Design review of a nanobody against a YlxR domain-containing protein

The surface covered by this nanobody ran from a strand and its adjoining loop across an acidic helix to the C-terminal tail of the target, a YlxR domain-containing protein from the Terrabacteria group. Every structure and outcome described here was predicted by a model, and none was measured.

Target sequence: MQTKKKISLRKCVVSNQMYPKKELIRVVKTTNDEVLIDSTGKLNGRGAYLRPTLAIWEQAKKNRALERALHMKLSDEFYEELKKEIVEGWD

Starting binder, numbered sequentially along the chain: EVQLVESGGGLVQAGGSLRLSCAASGFTVSFNNMGWYRQAPGKQRVVVASIYSADDTKYPDSVKGRFTISRDNAKNTVYLQMNSLKPEDTAVYYCAKLKHALSPGFGHWGQGTQVTVSS

Co-folded model of the target and the binder:
């Protein structure tokens, strides 16, 4: 019997809508209280997913949805890094 | 523009050590997953070290205990300390900024630095 491939869904913390995990960017607060963009999808810590669009990024910065999901404040430098990731490299 | 510049490669005898450096610009190393990869002649590029946070690093068994990835956030630079080098470590070594793990490709890579380990 072949293993069935499941489509994993996650909620975008900004729009509150569900999307395939592959379409979302994961941000993680690690167990050492560091924040980073999680390229593996598997880092230990508190994770939050968001649609990688500028509209979602602007809304996240304005309403602080990502900070509430991660239970931490995020620096302007981190928001700019997230914007760069969205603009440069989301295929 | 994201750029990664590797340096520190060279010719070394088996048992020797080298330290590779990766100067990064256009992004912040500490906010991203970073890695070192290598490609031996005729082989696919494979990971030899990954760093996810100050204390979260990963290595394949082939280099575990011999290679150490580290970073200097003030210099926005990633390092690979390679000890007890073997001829099978001969390869071009690449520094990489990793994209989202669920994407089909790597993020950005540098030009690479050649490491040659002679017997």
């Amino acid at each position: 019997m072949q293993t069935k491939k499941k489509i994993s869904l996650r909620k975008c913390v900004v729009s509150n809508q569900m999307y395939p995990k592959k379409e979302l960017i994961r941000v993680v607060k690690t167990t050492n209280d560091e924040v980073l963009i999680d390229s593996t999808g598997k880092l230990n810590g508190r994770g939050a997913y968001l649609r990688p669009t500028l509209a979602i990024w602007e809304q996240a910065k304005k309403n602080r949805a990502l900070e509430r999901a991660l239970h931490m404040k995020l620096s302007d430098e981190f928001y700019e890094e997230l914007k760069k990731e969205i603009v440069e490299g989301w295929d | 523009e994201v750029q990664l510049v590797e340096s520190g490669g060279g010719l070394v005898q088996a048992g020797g050590s080298l330290r590779l450096s990766c100067a990064a610009s256009g992004f912040t190393v500490s906010f991203n997953n970073m890695g070192w990869y290598r490609q031996a002649p005729g082989k696919q590029r494979v990971v030899v070290a990954s760093i996810y946070s100050a204390d979260d690093t990963k290595y394949p068994d082939s280099v575990k205990g011999r290679f150490t990835i580290s970073r200097d956030n003030a210099k926005n630079t990633v390092y690979l300390q390679m000890n007890s080098l073997k001829p099978e470590d001969t390869a071009v070594y690449y520094c990489a900024k990793l994209k989202h793990a669920l994407s089909p490709g790597f993020g950005h890579w540098g030009q690479g630095t050649q490491v040659t380990v002679s017997s």

At the start, binder F31 in CDR1 lay against target V35, E77, F78 and E81 and paired its backbone with target I37, while binder T28 and N32 hydrogen-bonded to target E81. CDR2 met the strand and loop, and CDR3 spanned the loop and tail, with a salt bridge from binder K97 to target E85. Each candidate was built from and compared with the template, meaning the best design so far. All changes were in the binder.

The first candidate carried N33Q and G105E, and its predicted affinity rose sharply. In CDR1, asparagine 33 had hydrogen-bonded to target S39. The longer glutamine kept that bond and also reached the backbone of target I37 and S39 and rested on L43. Binder position 105 in CDR3 had no lasting contact either way, so the added reach was the likelier cause, though it was not tested alone. This became the template.

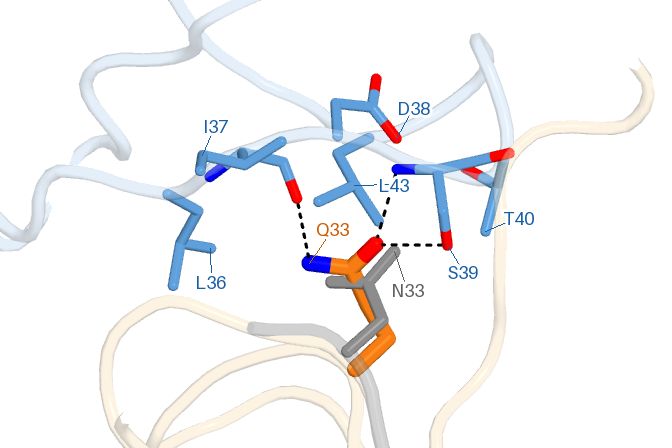
N33Q is shown beside target I37, S39 and L43, with the old side chain gray, the new one orange and target residues blue. Here and below, any dashes link polar atoms that lie close in one sampled model; the text goes by what most predictions agree on, which may be fewer bonds.

Modelling Q33M, K99M and L102D suggested much poorer binding. Methionine 33 lay against target D38 and T40 but had no amide to keep the glutamine's hydrogen bonds. In CDR3, methionine 99 met target G89, while aspartate 102 gave up the leucine's contacts with target K22, E23 and W90. Either loss could have mattered, and the template stood.

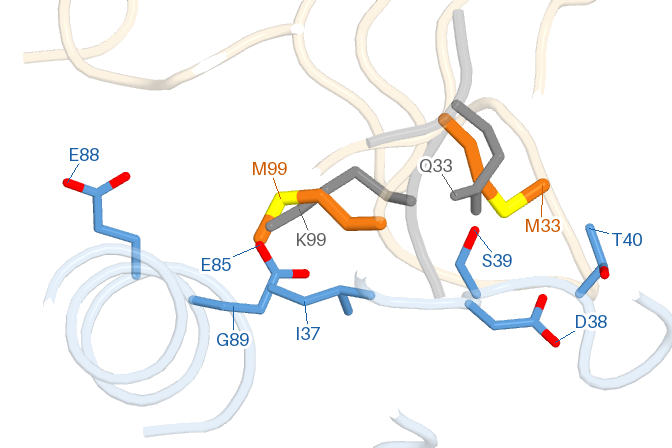
Q33M and K99M are shown with target I37 to T40, E85 and G89.

The variant with D55T, K58R and A101G was set against the template, and its predicted binding was superior. In CDR2, threonine 55 lost a hydrogen bond to target N32, but arginine 58 reached the backbone of target K42, which lysine had not. Position 101 held no contact itself, although glycine's flexibility may have helped neighbouring binder H100 pair backbones with target S39. Binder Q33 and L98 each lost a bond to that serine. All three changes were carried forward.

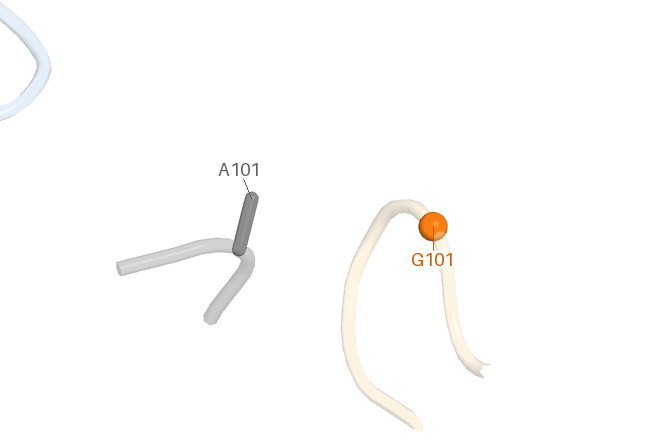
A101G is shown with the old binder laid onto the new pose and no target residue near enough to draw.

With F27Y, T28A and R58W, the binder was expected to bind far less avidly. Tyrosine 27 in CDR1 only grazed the helix, alanine 28 lacked the hydroxyl that had bonded to target E81, and tryptophan 58 lost the bond to target K42. The missing polar contacts plausibly contributed, and the candidate was dropped.

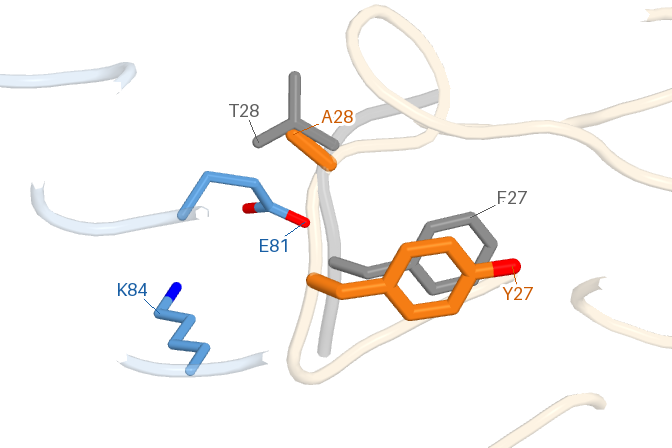
T28A and F27Y are shown near target E81 and K84.

A54Y and L98Y were flagged for a predicted affinity gain. Position 54 in CDR2 bonded to target E34 through its backbone with either side chain. In CDR3, leucine 98 had only brushed the loop, whereas tyrosine lay on target T40 and made a backbone hydrogen bond to S39. Binder Q33 also shifted from target I37 and L43 toward D38 and T40, so a closer fit around the loop may explain the gain. Both changes entered the template.

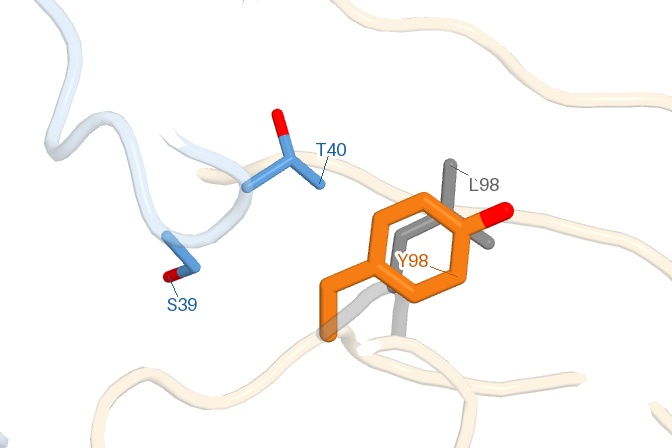
L98Y is shown beside target S39 and T40.

The binder was next modified through Y54A, H100R, L102R and P104G, and its computed affinity rose. Restoring alanine 54 preserved the bond to target E34. Arginine 100 kept the histidine's bond to the target L24 backbone and its contacts with S39 and W90. Arginine 102 bonded to the target W90 backbone, where leucine had by then been idle, and position 104 stayed out of contact. Positive charge may have suited the acidic tail, but no single change could be credited. All four were adopted.

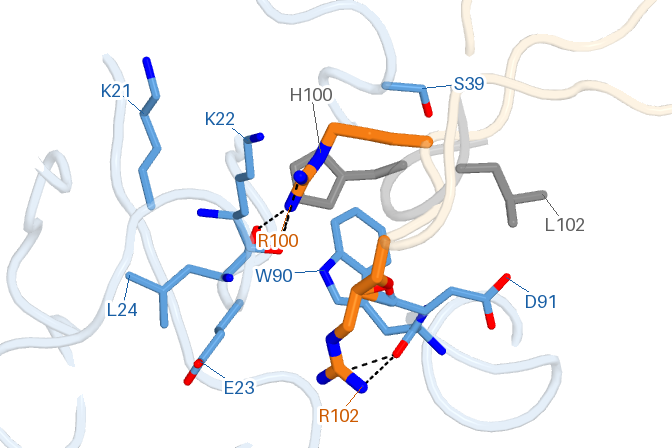
H100R and L102R are shown among target K22, L24, S39, W90 and D91.

Modelling F31L and R102T pointed to much poorer binding. Leucine 31 retained the backbone pairing and contact with target F78 and E81, but no longer reached V35 or E77. Threonine 102 lost the bond to target W90. Both replacements were probably too short for their sites, and neither was kept.

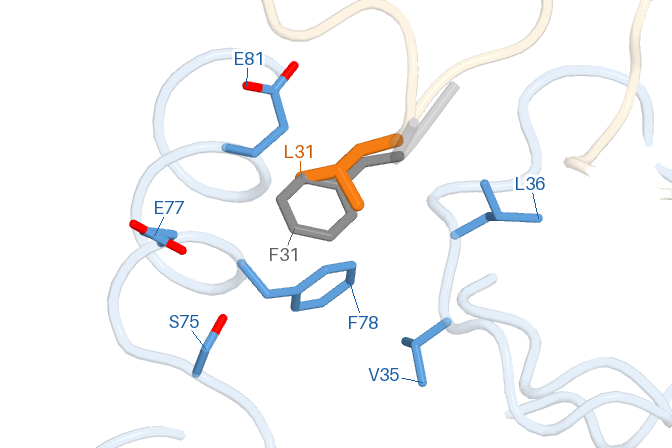
F31L is shown with target V35, E77, F78 and E81.

When the Q33E and S103K variant was compared with the template, its predicted binding was about the same. Glutamate 33 still hydrogen-bonded to the loop, at target S39 and T40, but placed a negative charge near target D38. Bonding and repulsion may have offset each other. Position 103 in CDR3 had no stable contact before or after, and the template was retained.

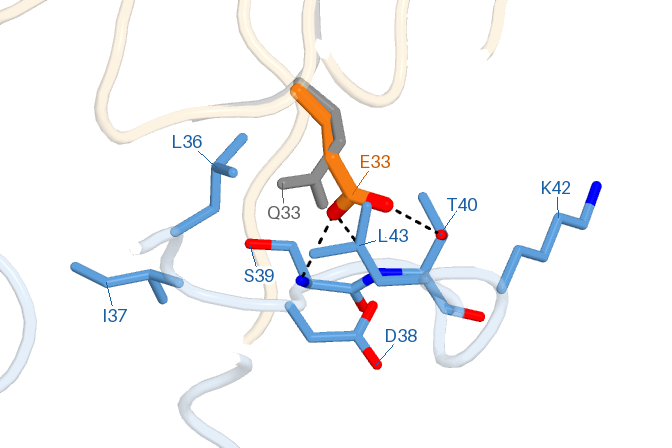
Q33E is shown beside target D38, S39, T40 and L43.

With N32T, K99V, R102D and F106Y, the binder was predicted to hold the target less tightly. Threonine 32 touched target E81 without the asparagine's hydrogen bond. Binder K99 had by now formed a salt bridge with target E85 and bonds to the backbone of E85 and G89, whereas valine merely rested on G89. Aspartate 102 lost the bond to target W90, and position 106 stayed clear. Weaker pairing with the acidic surface was a reasonable explanation, and the changes were discarded.

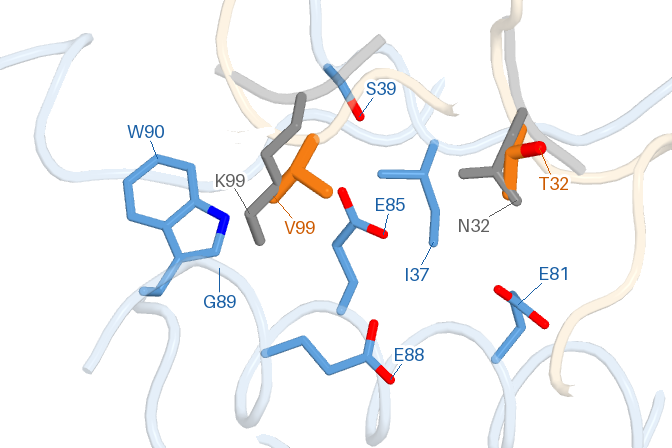
K99V and N32T are shown with target E81, E85 and G89.

S53Y, K97R, K99R and R100G drew a flag for a large predicted loss of affinity. In the template, binder K97 and K99 had both paired with target E85, R100 had engaged target L24, S39 and W90, and binder S53 in CDR2 had skimmed the strands. The candidate could not be placed reliably on the target, so no new contacts could explain the loss. It was set aside.

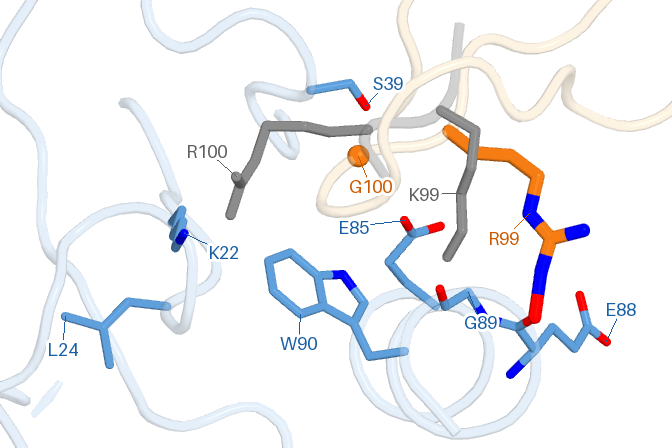
R100G and K99R are shown with target L24, S39, E85 and W90.

Through S53H and R100Y, the binder's modelled affinity fell. Histidine 53 settled against target T30, E34 and L36 and bonded to E34. Tyrosine 100 kept the bond to target L24 and contact with W90, leaving S39 for L24 and I25. These contacts did not explain the decline, though losing the arginine's charge may have played a part. The template stood.

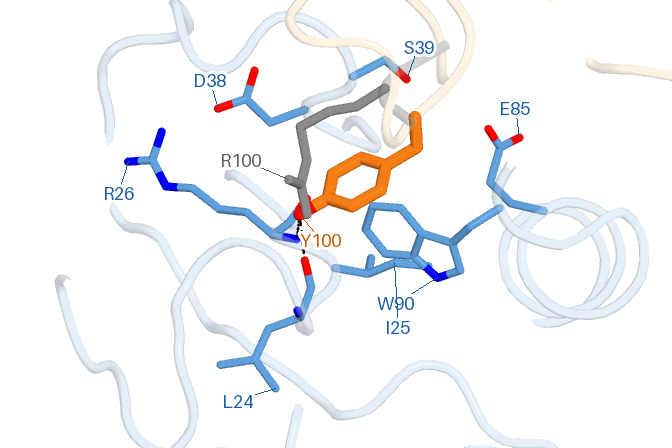
R100Y is shown among target L24, I25, S39 and W90.

The prediction for S30I, N32Y and S53Y suggested far poorer binding. Isoleucine 30 in CDR1 remained peripheral, tyrosine 32 bonded to target E81 and E85, and tyrosine 53 reached the target N44 backbone. However, binder Q33 lost its bond to the target S39 backbone and its contact with T40, and binder Y52 left target K42. The larger rings may have displaced the binder from the loop. Nothing was carried forward.

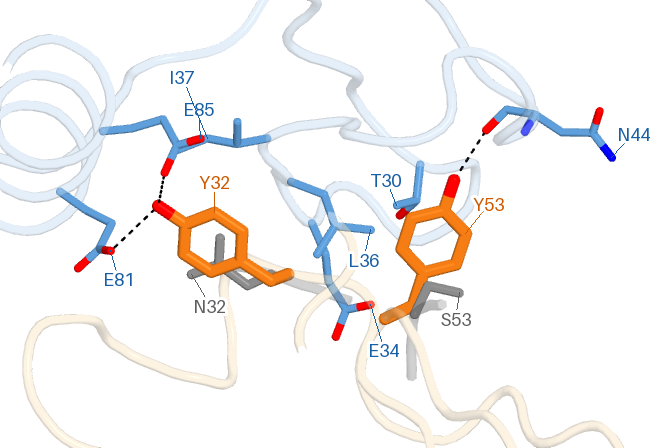
N32Y and S53Y are shown with target T30, L36, N44, E81 and E85.

Set against the template, the F31N, N32F and R100D variant was far inferior in predicted binding. It removed the ring at binder position 31 and the amide that bonded to target E81, and reversed the charge at binder position 100. No dependable bound arrangement emerged, so the cause remained uncertain, and the candidate was dropped.

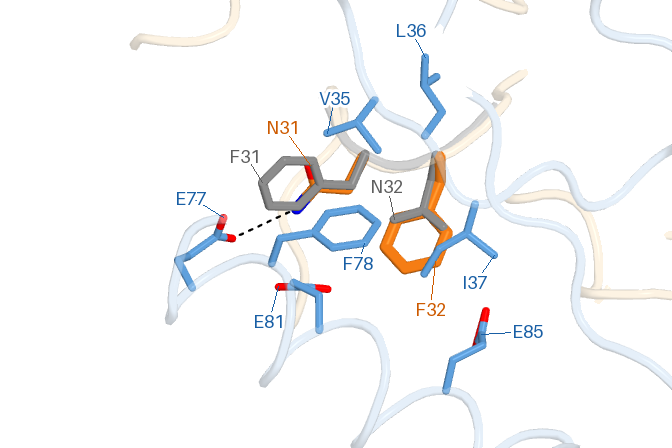
F31N and N32F are shown with target V35, I37, F78 and E81.

With F31V and G101Y, the binder was expected to bind less avidly. Valine 31, like leucine earlier, fell short of target V35 and E77, and binder N32 lost its bond to target E81. Tyrosine 101 gained contact with target G89, which apparently did not compensate. The template was unchanged.

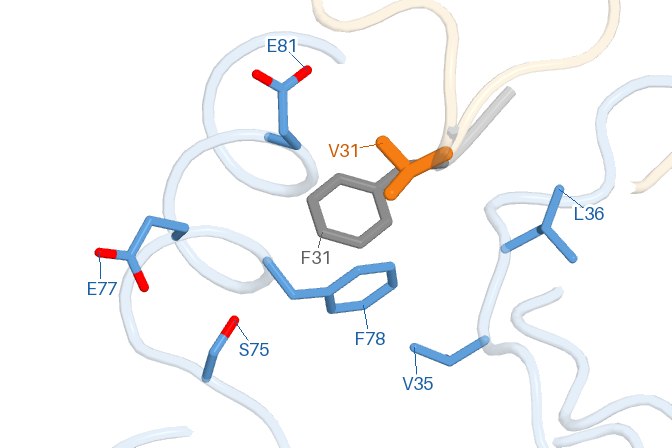
F31V is shown beside target V35, E77, F78 and E81.

The flag on Q33Y, S53N, R58A and R102K was for a large computed affinity loss. Tyrosine 33 touched target T40 and L43 but, like methionine, made no hydrogen bonds to the loop. Alanine 58 lost target K42, and position 102 exchanged its bond to target W90 for one to D91. Asparagine 53 gained bonds to target T30 and N32, while binder A54 lost its bond to target E34. The lost loop bonds were one plausible cause among several, and the changes were not kept.

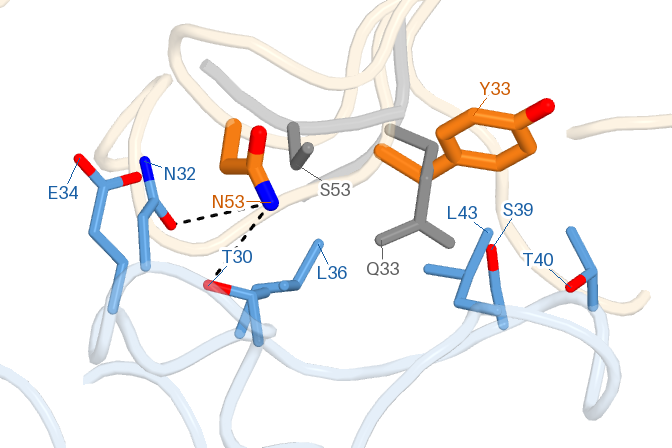
Q33Y and S53N are shown with target T30, N32, S39, T40 and L43.

The binder was modified through T28K, F31L, R58W and R100Y, and its predicted affinity fell steeply. Lysine 28 lost the side-chain bond to target E81 and formed no salt bridge in return. Leucine 31 again missed target V35 and E77, and tryptophan 58 again lost target K42. Tyrosine 100 moved from target L24 toward I25, P52 and E85. These effects could not be separated, and the template stood.

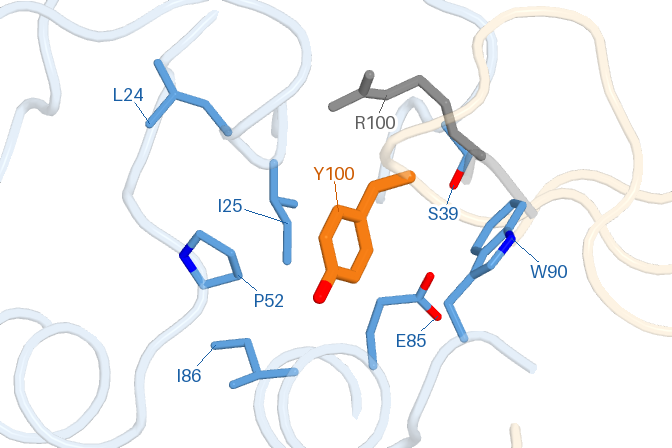
R100Y is shown among target I25, S39, P52 and E85.

Modelling D56Y, S103G and G107I suggested better binding. Aspartate 56 in CDR2 had made no lasting contact, whereas tyrosine lay against target K42, perhaps using its ring to cover the lysine's aliphatic stem. Binder positions 103 and 107 stayed off the target. The gain came although binder R58 lost its bond to target K42 and binder Q33 and Y52 left target L43, so those contacts appeared dispensable. All three changes were adopted.

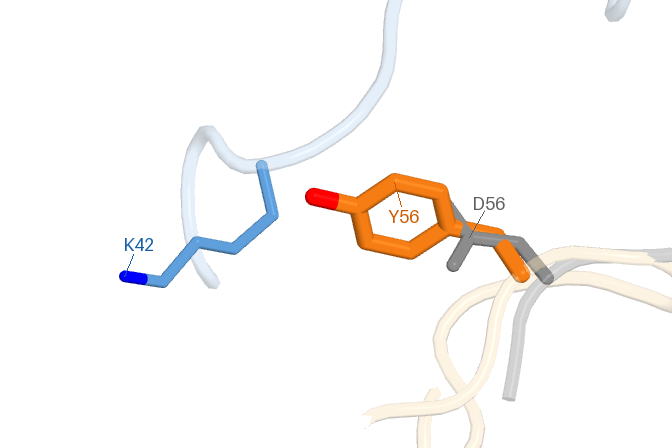
D56Y is shown beside target K42.

That candidate was the best overall, with a confidently modelled interface and far better predicted binding than the start. It carried N33Q, D55T, D56Y, K58R, L98Y, H100R, A101G, L102R, S103G, P104G, G105E and G107I.

Final binder: EVQLVESGGGLVQAGGSLRLSCAASGFTVSFNQMGWYRQAPGKQRVVVASIYSATYTRYPDSVKGRFTISRDNAKNTVYLQMNSLKPEDTAVYYCAKYKRGRGGEFIHWGQGTQVTVSS

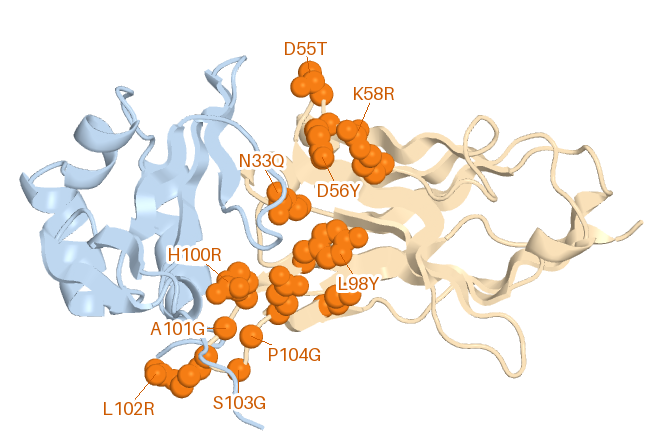
The final complex is shown with the target pale blue, the binder pale orange and side chains that differ from the start as orange spheres.

Because changes always came in groups, the preferences of individual positions remained inferences. In CDR1, the predictions favored phenylalanine at 31 to span target V35, E77 and F78, and small hydrogen-bonding side chains at 28 and 32 facing target E81. At binder position 33 they favored a long polar side chain able to bond to the loop backbone around target S39. Glutamine served, and glutamate appeared tolerated. Tyrosines at binder 52, 56 and 98 covered target T40 and K42. In CDR3, the predictions favored lysines at 97 and 99 against target E85, and arginines at 100 and 102 bonding to target backbone near K22 and W90.

The predictions went against candidates with a smaller residue at binder 31, methionine or tyrosine at 33, aromatic rings at 32 or 53, tryptophan at 58, or less positive charge at 99, 100 and 102. New contacts from position 53 never accompanied a predicted gain. The favored designs added contact while keeping their hold on the target's loop and acidic helix.